Designing a minibinder against a halobacterial output domain

The target is a halobacterial output domain-containing protein from Halobacteria, possibly just one domain of it. The site spans several helical segments and their neighboring loops, mixing nonpolar side chains, acidic residues and exposed backbone.

Target sequence: MNSQELASPTLTVVELIAEKEKVDPVELQPPLHSVVDTEALDRMIESMSGDGRVEFQYCDYQVTVFGSGEVKIARITNNQSSSLVG

Starting binder, 73 residues: PPPLSPEELREIVYRFAKKAFERYKEEGERRAVEAFLREGREVVEEYVDEATVESMLEYGVLLLRETARSKLN

Predicted starting complex, target first:
Amino acid sequence: MNSQELASPTLTVVELIAEKEKVDPVELQPPLHSVVDTEALDRMIESMSGDGRVEFQYCDYQVTVFGSGEVKIARITNNQSSSLVG
Amino acid sequence: PPPLSPEELREIVYRFAKKAFERYKEEGERRAVEAFLREGREVVEEYVDEATVESMLEYGVLLLRETARSKLN
């Protein structure tokens, strides 16, 4: 079943961002639960099938979690600014 | 007391998660997590600041849940 094979999205998010930030996951701040309800996120992803996705921002990363269990992160920078003057 | 290294913090988290997993088998996930949070905090709160306590306990809870799902299924 997909729920048995789906790795925890919240654990994946923390580990990926900690790796990018070059810190140990036990030291990554702020904790993810201060930004989103981690239980609710995991349950939402587990209940999804097909092409669903959830997007949010955490630690200056844009995080995308897919119903498949895949997690993508991209650092948010002002170089991507979509509407500067003019 | 002297501060704990990240490796020492993870060892503590692993030890208490293993203990909490035994509770998981008897009382279910929620009670195991609650016990882990209470006991883990008591051990580490004198060595690290509050933000670090919350981050490491969150990581331990995530690991406990992943381990339980892998081993019970």
């Amino acid at each position: 079943m997909n729920s048995q094979e789906l790795a925890s999205p919240t654990l994946t998010v923390v580990e990926l961002i900690a790796e990018k930030e070059k810190v140990d996951p036990v030291e990554l701040q702020p904790p993810l639960h201060s930004v989103v309800d981690t239980e609710a996120l995991d349950r939402m992803i587990e209940s999804m099938s097909g092409d669903g996705r959830v997007e949010f921002q955490y630690c200056d990363y844009q995080v995308t979690v897919f119903g498949s269990g895949e997690v993508k992160i991209a650092r948010i920078t002002n170089n991507q600014s979509s509407s500067l003057v003019g | 007391p002297p501060p704990l290294s990240p490796e020492e913090l993870r060892e503590i988290v692993y030890r208490f998660a293993k203990k909490a997993f035994e509770r998981y088998k008897e009382e279910g996930e929620r009670r195991a997590v609650e016990a882990f949070l209470r006991e883990g905090r008591e051990v580490v709160e004198e060595y690290v600041d509050e933000a670090t306590v919350e981050s490491m306990l969150e990581y331990g809870v995530l690991l406990l849940r992943e381990t339980a799902r892998s081993k019970l299924n």

All structures and binding effects here are predicted by computation, and none was measured in an experiment.

The starting binder meets the target mainly through helix 3, between T52 and E66, while its P6 and R10 in helix 1 reach the target stretch from D24 to E27. Mutations always refer to the binder. Each variant is built on and compared with the current lead, the best design so far, which is initially the starting binder.

1. Is the A51Q, T52L, Y59W, L63R variant predicted to strengthen or weaken binding? To weaken it greatly. In the lead, binder Y59 rests against target L11, P25 and V26 and hydrogen bonds to target E15, while binder L63 covers target L11 and binder T52 bonds to target Q29. The variant cannot be placed reliably, so its contacts are unknown. Removing the tyrosine hydroxyl and putting a charge beside a leucine are both plausible costs.

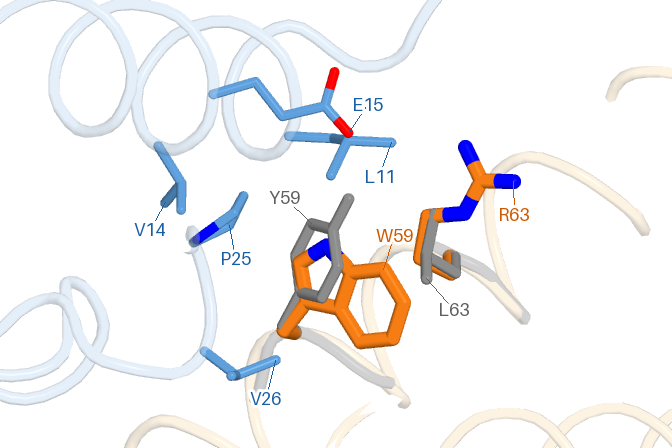
Y59W and L63R near target L11, E15, P25 and V26, with old side chains gray, new ones orange and target residues blue. Only one of the repeated predictions is pictured each time, with dashes for its possible hydrogen bonds; the discussion ignores those that don't recur across predictions.

2. How would you describe the impact of R30E and E66L on binding? Strongly negative, most likely. Binder R30, in helix 2, has no lasting target contact, whereas binder E66 hydrogen bonds to the backbone of target S8 and leans on target L11. No dependable complex emerges, perhaps because a leucine side chain cannot accept that bond.

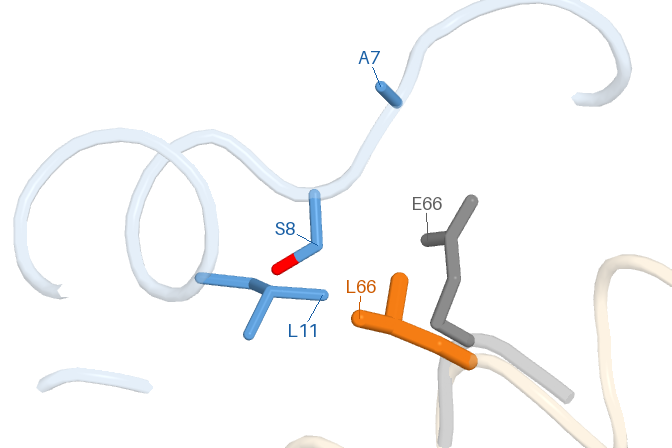
E66L near target A7, S8 and L11, overlaid on the earlier design's pose.

3. Is the R30E, M56H version a better binder than the current lead? Yes, it is predicted to be better, and both mutations carry forward. Binder H56 keeps methionine's packing and backbone-to-backbone bond with target V26 and adds a hydrogen bond to that residue's backbone, although binder T52 loses its bond to target Q29. Binder E30 stays out of contact. The polar histidine ring offers a reasonable explanation, but neither mutation is tested alone. That R30E is tolerated here points toward E66L as the trouble in variant 2.

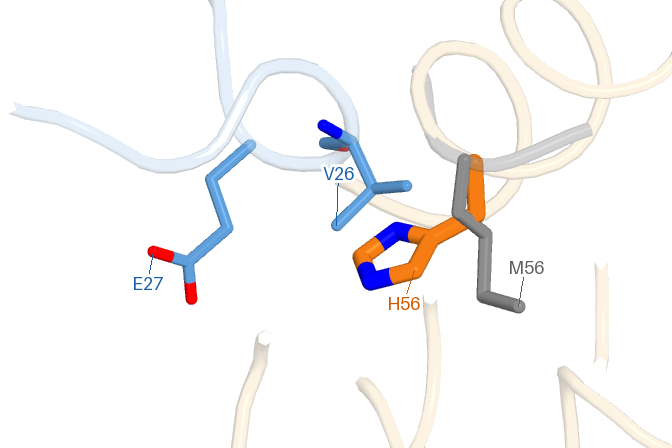
M56H beside target V26 and E27.

4. Are P6N and E7H predicted to strengthen or weaken binding? To weaken it sharply. Binder P6 nestles against target D24 and E27, and binder E7 only grazes target D24. The variant finds no convincing placement. Proline's rigid ring may both supply packing and shape the start of helix 1, though the two mutations cannot be separated.

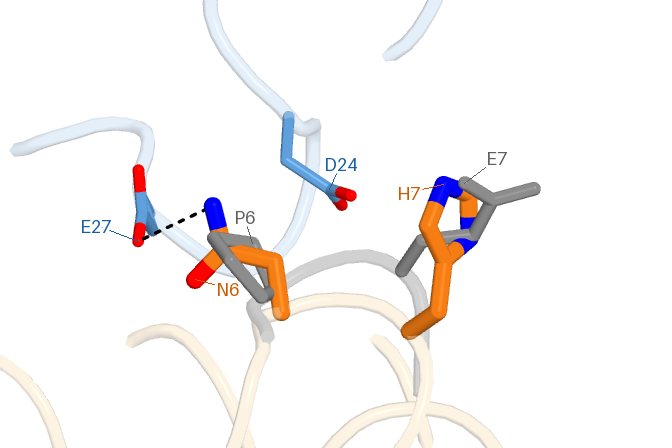
P6N and E7H beside target D24 and E27.

5. What impact do E7G, A51Y, E54L and E58S have on binding? A very negative one is expected. The first three positions are peripheral, but binder E58 packs against target P31 and L32 and hydrogen bonds to the target's L32 and H33 backbone and H33 side chain. Serine is probably too short to do this, although there is no trustworthy model of the new complex.

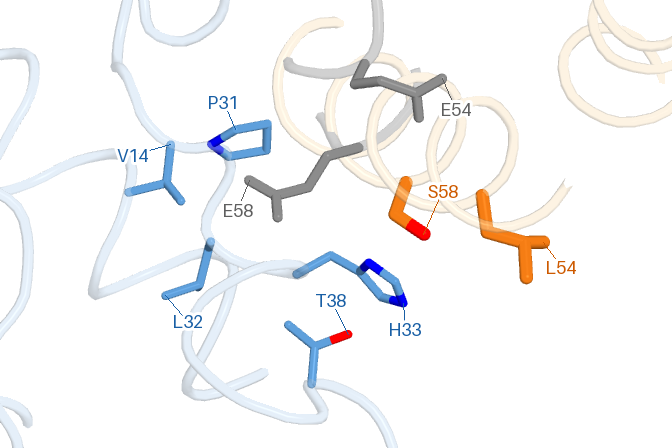
E58S and E54L near target P31, L32 and H33.

6. Does the E58F, E66Y, R69F, S70I version bind better than the current lead? No, it is predicted to be far poorer. Phenylalanine cannot make binder E58's hydrogen bonds to the target loop, and tyrosine adds bulk where binder E66 meets target A7 and L11. Binder R69 and S70 only skim the target. With the variant's position unresolved, no single mutation can be blamed.

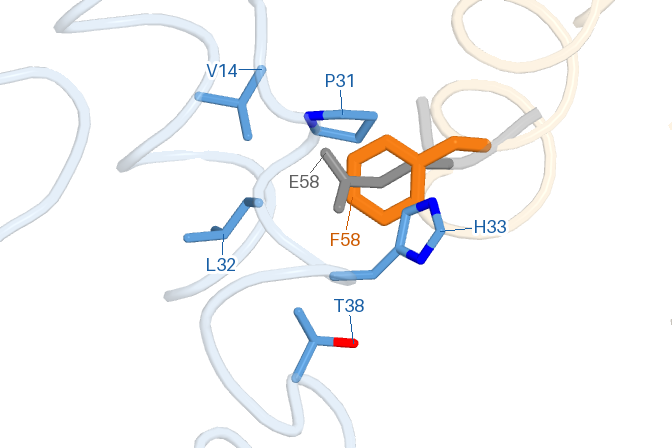
E58F near target P31, L32 and H33.

7. Is the Y59M, S70M variant predicted to strengthen or weaken binding? To weaken it greatly. No reliable bound arrangement is found. Methionine could offer nonpolar surface to target L11, P25 and V26, but it lacks binder Y59's flat ring and its hydroxyl for target E15. Since binder S70 merely brushes target L6, Y59M is the likelier cause, though it is not isolated.

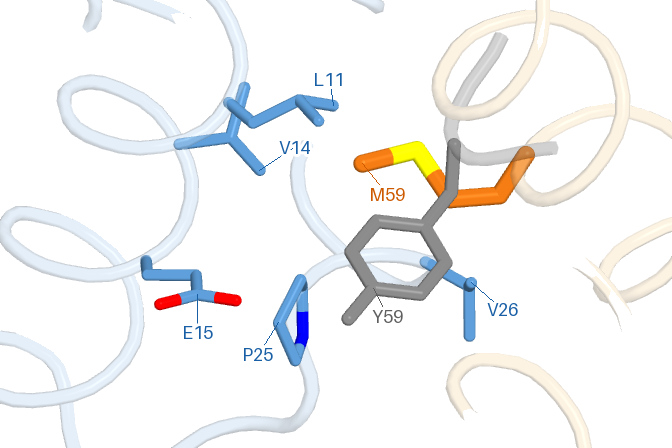
Y59M among target L11, V14, E15, P25 and V26.

8. How would you describe the impact of A51H, H56W, E58H and E66I? Strongly negative for binding, most likely. The mutations alter binder H56 at target V26, binder E58 at target L32 and H33, and binder E66 at target A7 and L11. Larger rings at 56 and 58 may fit the target backbone poorly, but the modelled complex is too uncertain to show this.

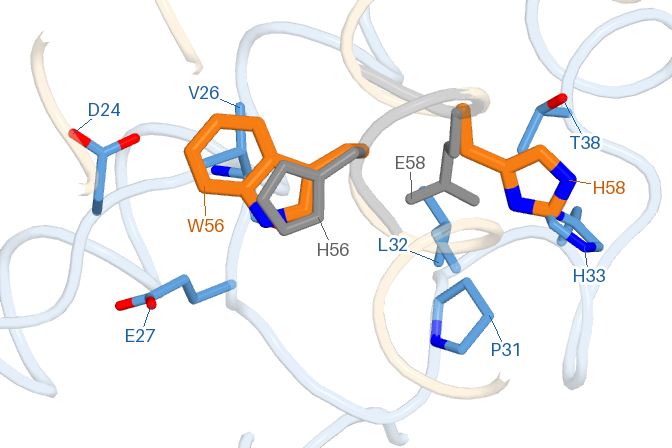
E58H and H56W near target V26, P31, L32 and H33, overlaid on the earlier design's pose.

9. Is the E58W, E66D version a better binder than the current lead? No, it is predicted to be poorer. Binder W58 lies against target H33 but loses glutamate's hydrogen bonds and its packing with target P31 and L32. Binder D66 still touches target A7 and L11 and bonds to the target S8 backbone, as E66 did at the start but does not in this lead. Binder Y59 also gains contact with target V14. The losses at 58 appear to outweigh these gains.

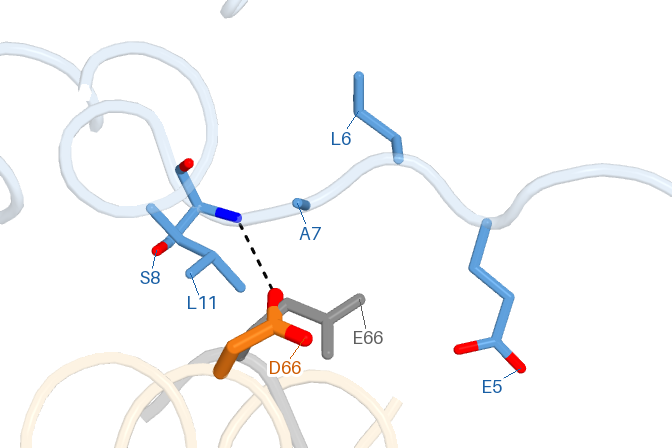
E66D beside target A7, S8 and L11.

10. Are G40A, A51H, T52R and S70V predicted to strengthen or weaken binding? To strengthen it greatly, and all four join the current lead. Binder H51 and R52 only graze target Q29, and binder A40 and V70 make no lasting contact, so their own contacts do not explain the gain. Elsewhere, binder S55 gains a hydrogen bond to target Q29, binder Y59 packs against target E15, and binder E66 recovers its bond to the target S8 backbone. Alanine and arginine favor helices more than glycine and threonine do, so a steadier, better seated binder is one possible reading.

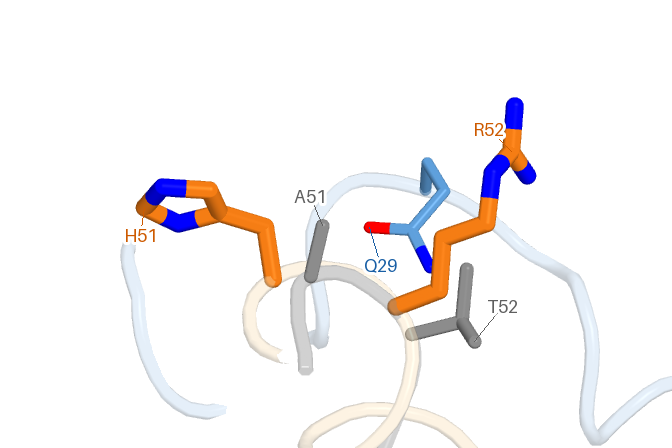
T52R and A51H beside target Q29.

11. What impact do H51P, S55G, E58Q and E66L have on binding? A severely negative one is predicted, with no clear docking position. Proline and glycine tend to destabilize helices, and glycine removes the binder S55 hydroxyl, in a residue that bonds to target Q29 and the target L28 backbone. Binder positions 58 and 66 also lose their backbone-binding carboxylates. Any of these could contribute.

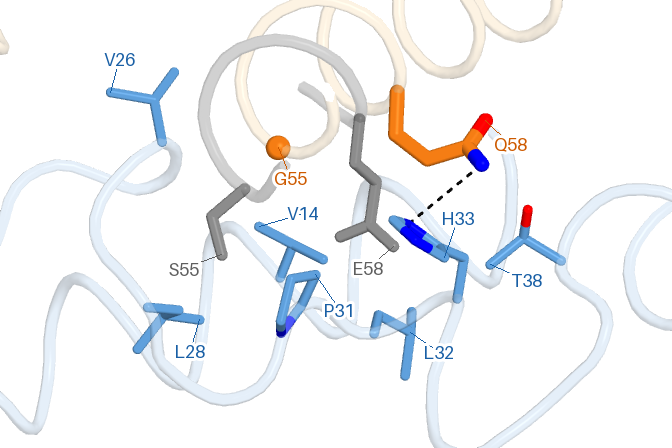
E58Q and S55G near target L28, P31, L32 and H33.

12. Does the P6E, E54A, E66F, N73A version bind better than the current lead? No, it is expected to bind far more poorly. Its placement is uncertain, but P6E would put an acid against target D24 and E27, inviting repulsion, and E66F would give up the bond to the target S8 backbone. Binder E54 and N73 have little or no contact to lose.

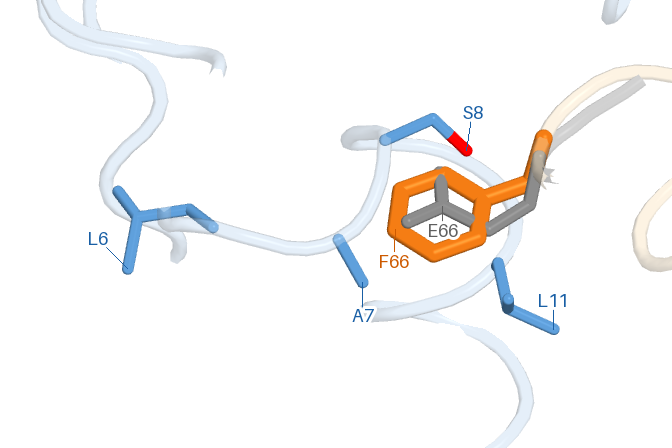
E66F near target L6, A7, S8 and L11, overlaid on the earlier design's pose.

13. Is the R10Q, E58D, R65Q, E66Q variant predicted to strengthen or weaken binding? To weaken it sharply. Binder R10 and R65 form salt bridges with target D24 and E39 respectively, which neutral glutamine cannot do. E58D shortens one backbone-binding acid and E66Q neutralizes the other. No credible complex results, suggesting that polarity alone is not enough without suitable charge and reach.

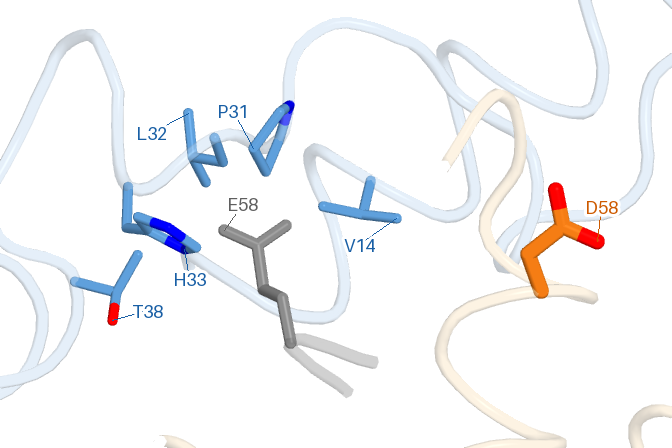
E58D near target P31, L32 and H33, overlaid on the earlier design's pose.

14. How would you describe the impact of E7Y, Y59M, L62N and N73Q on binding? Very negative, most likely. Binder L62 covers target T10, L11 and V14, forming a largely nonpolar patch with binder Y59. Polar asparagine and the loss of the aromatic ring probably suit that patch badly, though the variant's contacts cannot be established.

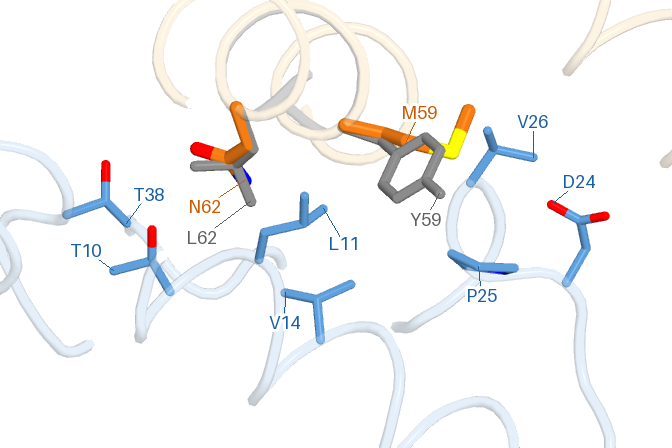
Y59M and L62N near target T10, L11, V14 and P25, overlaid on the earlier design's pose.

15. Is the S55K, E66F version a better binder than the current lead? No, it is predicted to be much poorer, and its binding geometry is unresolved. Small binder S55 sits within hydrogen-bonding reach of target L28 and Q29, where a long lysine may not fit. Phenylalanine again removes the group that binds the target S8 backbone.

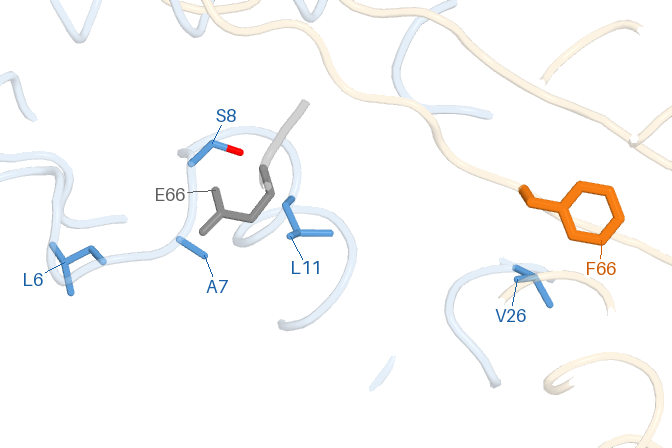
E66F near target A7, S8 and L11, overlaid on the earlier design's pose.

16. Are E54K and E66L predicted to strengthen or weaken binding? To weaken it greatly. Binder E54 only brushes target P31 and H33, so, as in variant 2, E66L accompanies a change with little direct contact and the binder cannot be placed reliably. This adds to the case for the bond to target S8, although the charge reversal at 54 could also matter.

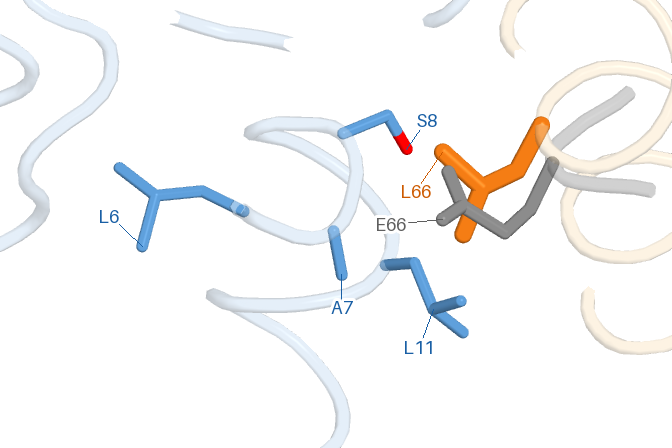
E66L near target L6, A7, S8 and L11, overlaid on the earlier design's pose.

17. What impact do Y59Q and E66L have on binding? A strongly negative one is expected. Glutamine can hydrogen bond, but is unlikely to cover target L11, V14, E15, P25 and V26 as binder Y59 does. No dependable structure emerges, and the presence of E66L obscures the separate cost of Y59Q.

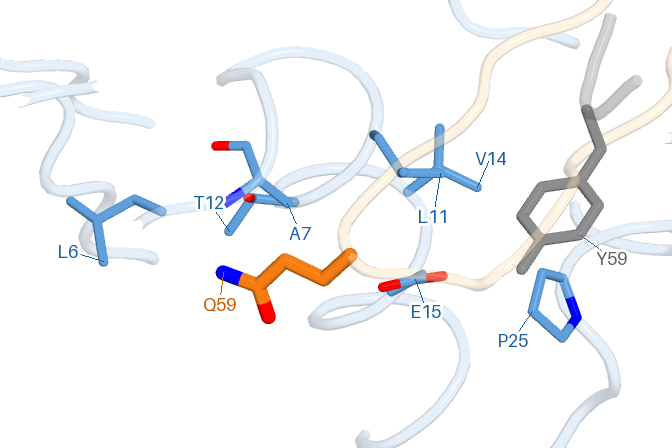
Y59Q near target L11, V14, E15 and P25, overlaid on the earlier design's pose.

18. Does the H51T, H56Y, E66L, R69L version bind better than the current lead? No, it is predicted to be far poorer. Binder Y56 still touches target V26 but loses the hydrogen bonds to it. Binder L66 packs against target L6, A7 and L11 without bonding to target S8, and R69L removes a bond to the target L6 backbone. Packing also lapses between binder Y59 and target E15, and between binder L63 and target L11. Nonpolar contact seems a poor substitute for these backbone bonds.

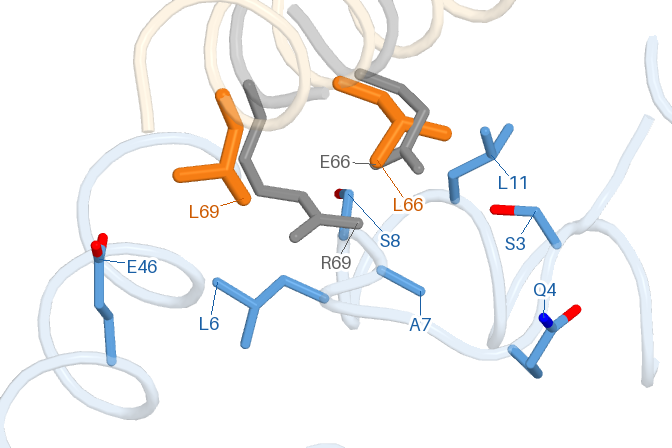
E66L and R69L near target L6, A7, S8, L11 and E46.

19. Is the P6A, E29T, R52E, Y59Q variant predicted to strengthen or weaken binding? To weaken it greatly. E29T removes a negative charge close to target E39, which might help by itself. However, P6A alters the packing at target D24 and E27, R52E adds an acid facing an acidic target, and Y59Q removes the central ring. Without a reliable complex, these effects cannot be untangled.

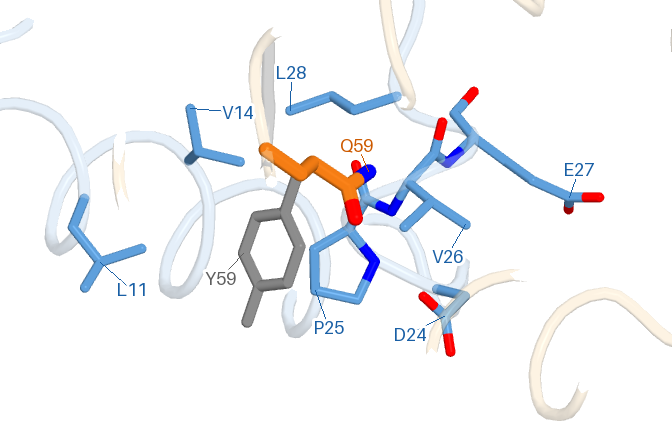
Y59Q near target L11, V14, P25 and V26, overlaid on the earlier design's pose.

The best design overall is variant 10, which carries R30E, G40A, A51H, T52R, M56H and S70V. It is predicted to bind far better than the starting binder, and its interface is modelled with confidence.

Final sequence: PPPLSPEELREIVYRFAKKAFERYKEEGEERAVEAFLREAREVVEEYVDEHRVESHLEYGVLLLRETARVKLN

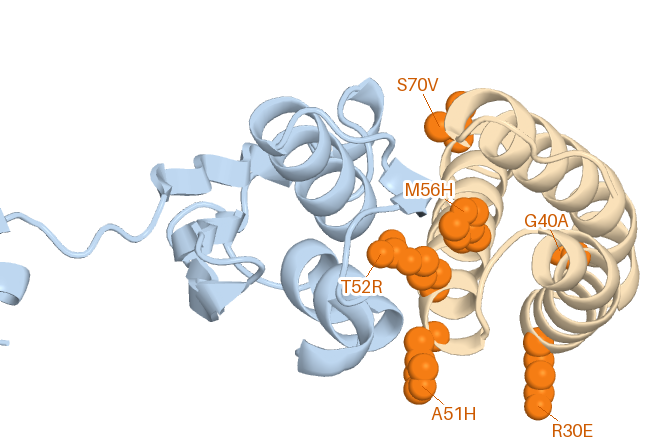
The final complex, with the target pale blue, the binder pale orange and side chains that differ from the start shown as orange spheres.

The predictions favor a binder whose helix 3 has a nonpolar center flanked by hydrogen-bonding side chains. At the center, tyrosine 59 covers target L11, V14, P25 and V26 while bonding to target E15, and leucines 62 and 63 pack around target L11. The flanks engage exposed target backbone: a small serine at 55 for target L28, histidine at 56 for target V26, glutamate at 58 for target L32 and H33, an acid at 66 for target S8, and arginine at 69 for target L6. Binder arginines 10 and 65 pair with target D24 and E39, and binder proline 6 rests on target D24 and E27.

Because mutations always come in groups, these preferences are inferred. Every variant that changes binder P6, S55, E58, Y59 or E66 is predicted to bind worse, and the largest gain comes from changes at or beyond the interface edge. The predictions therefore favor keeping those residues and exploring the periphery, while avoiding nonpolar replacements for backbone-binding groups, helix breakers in helix 3, loss of the salt bridges, and new acids beside the target's own.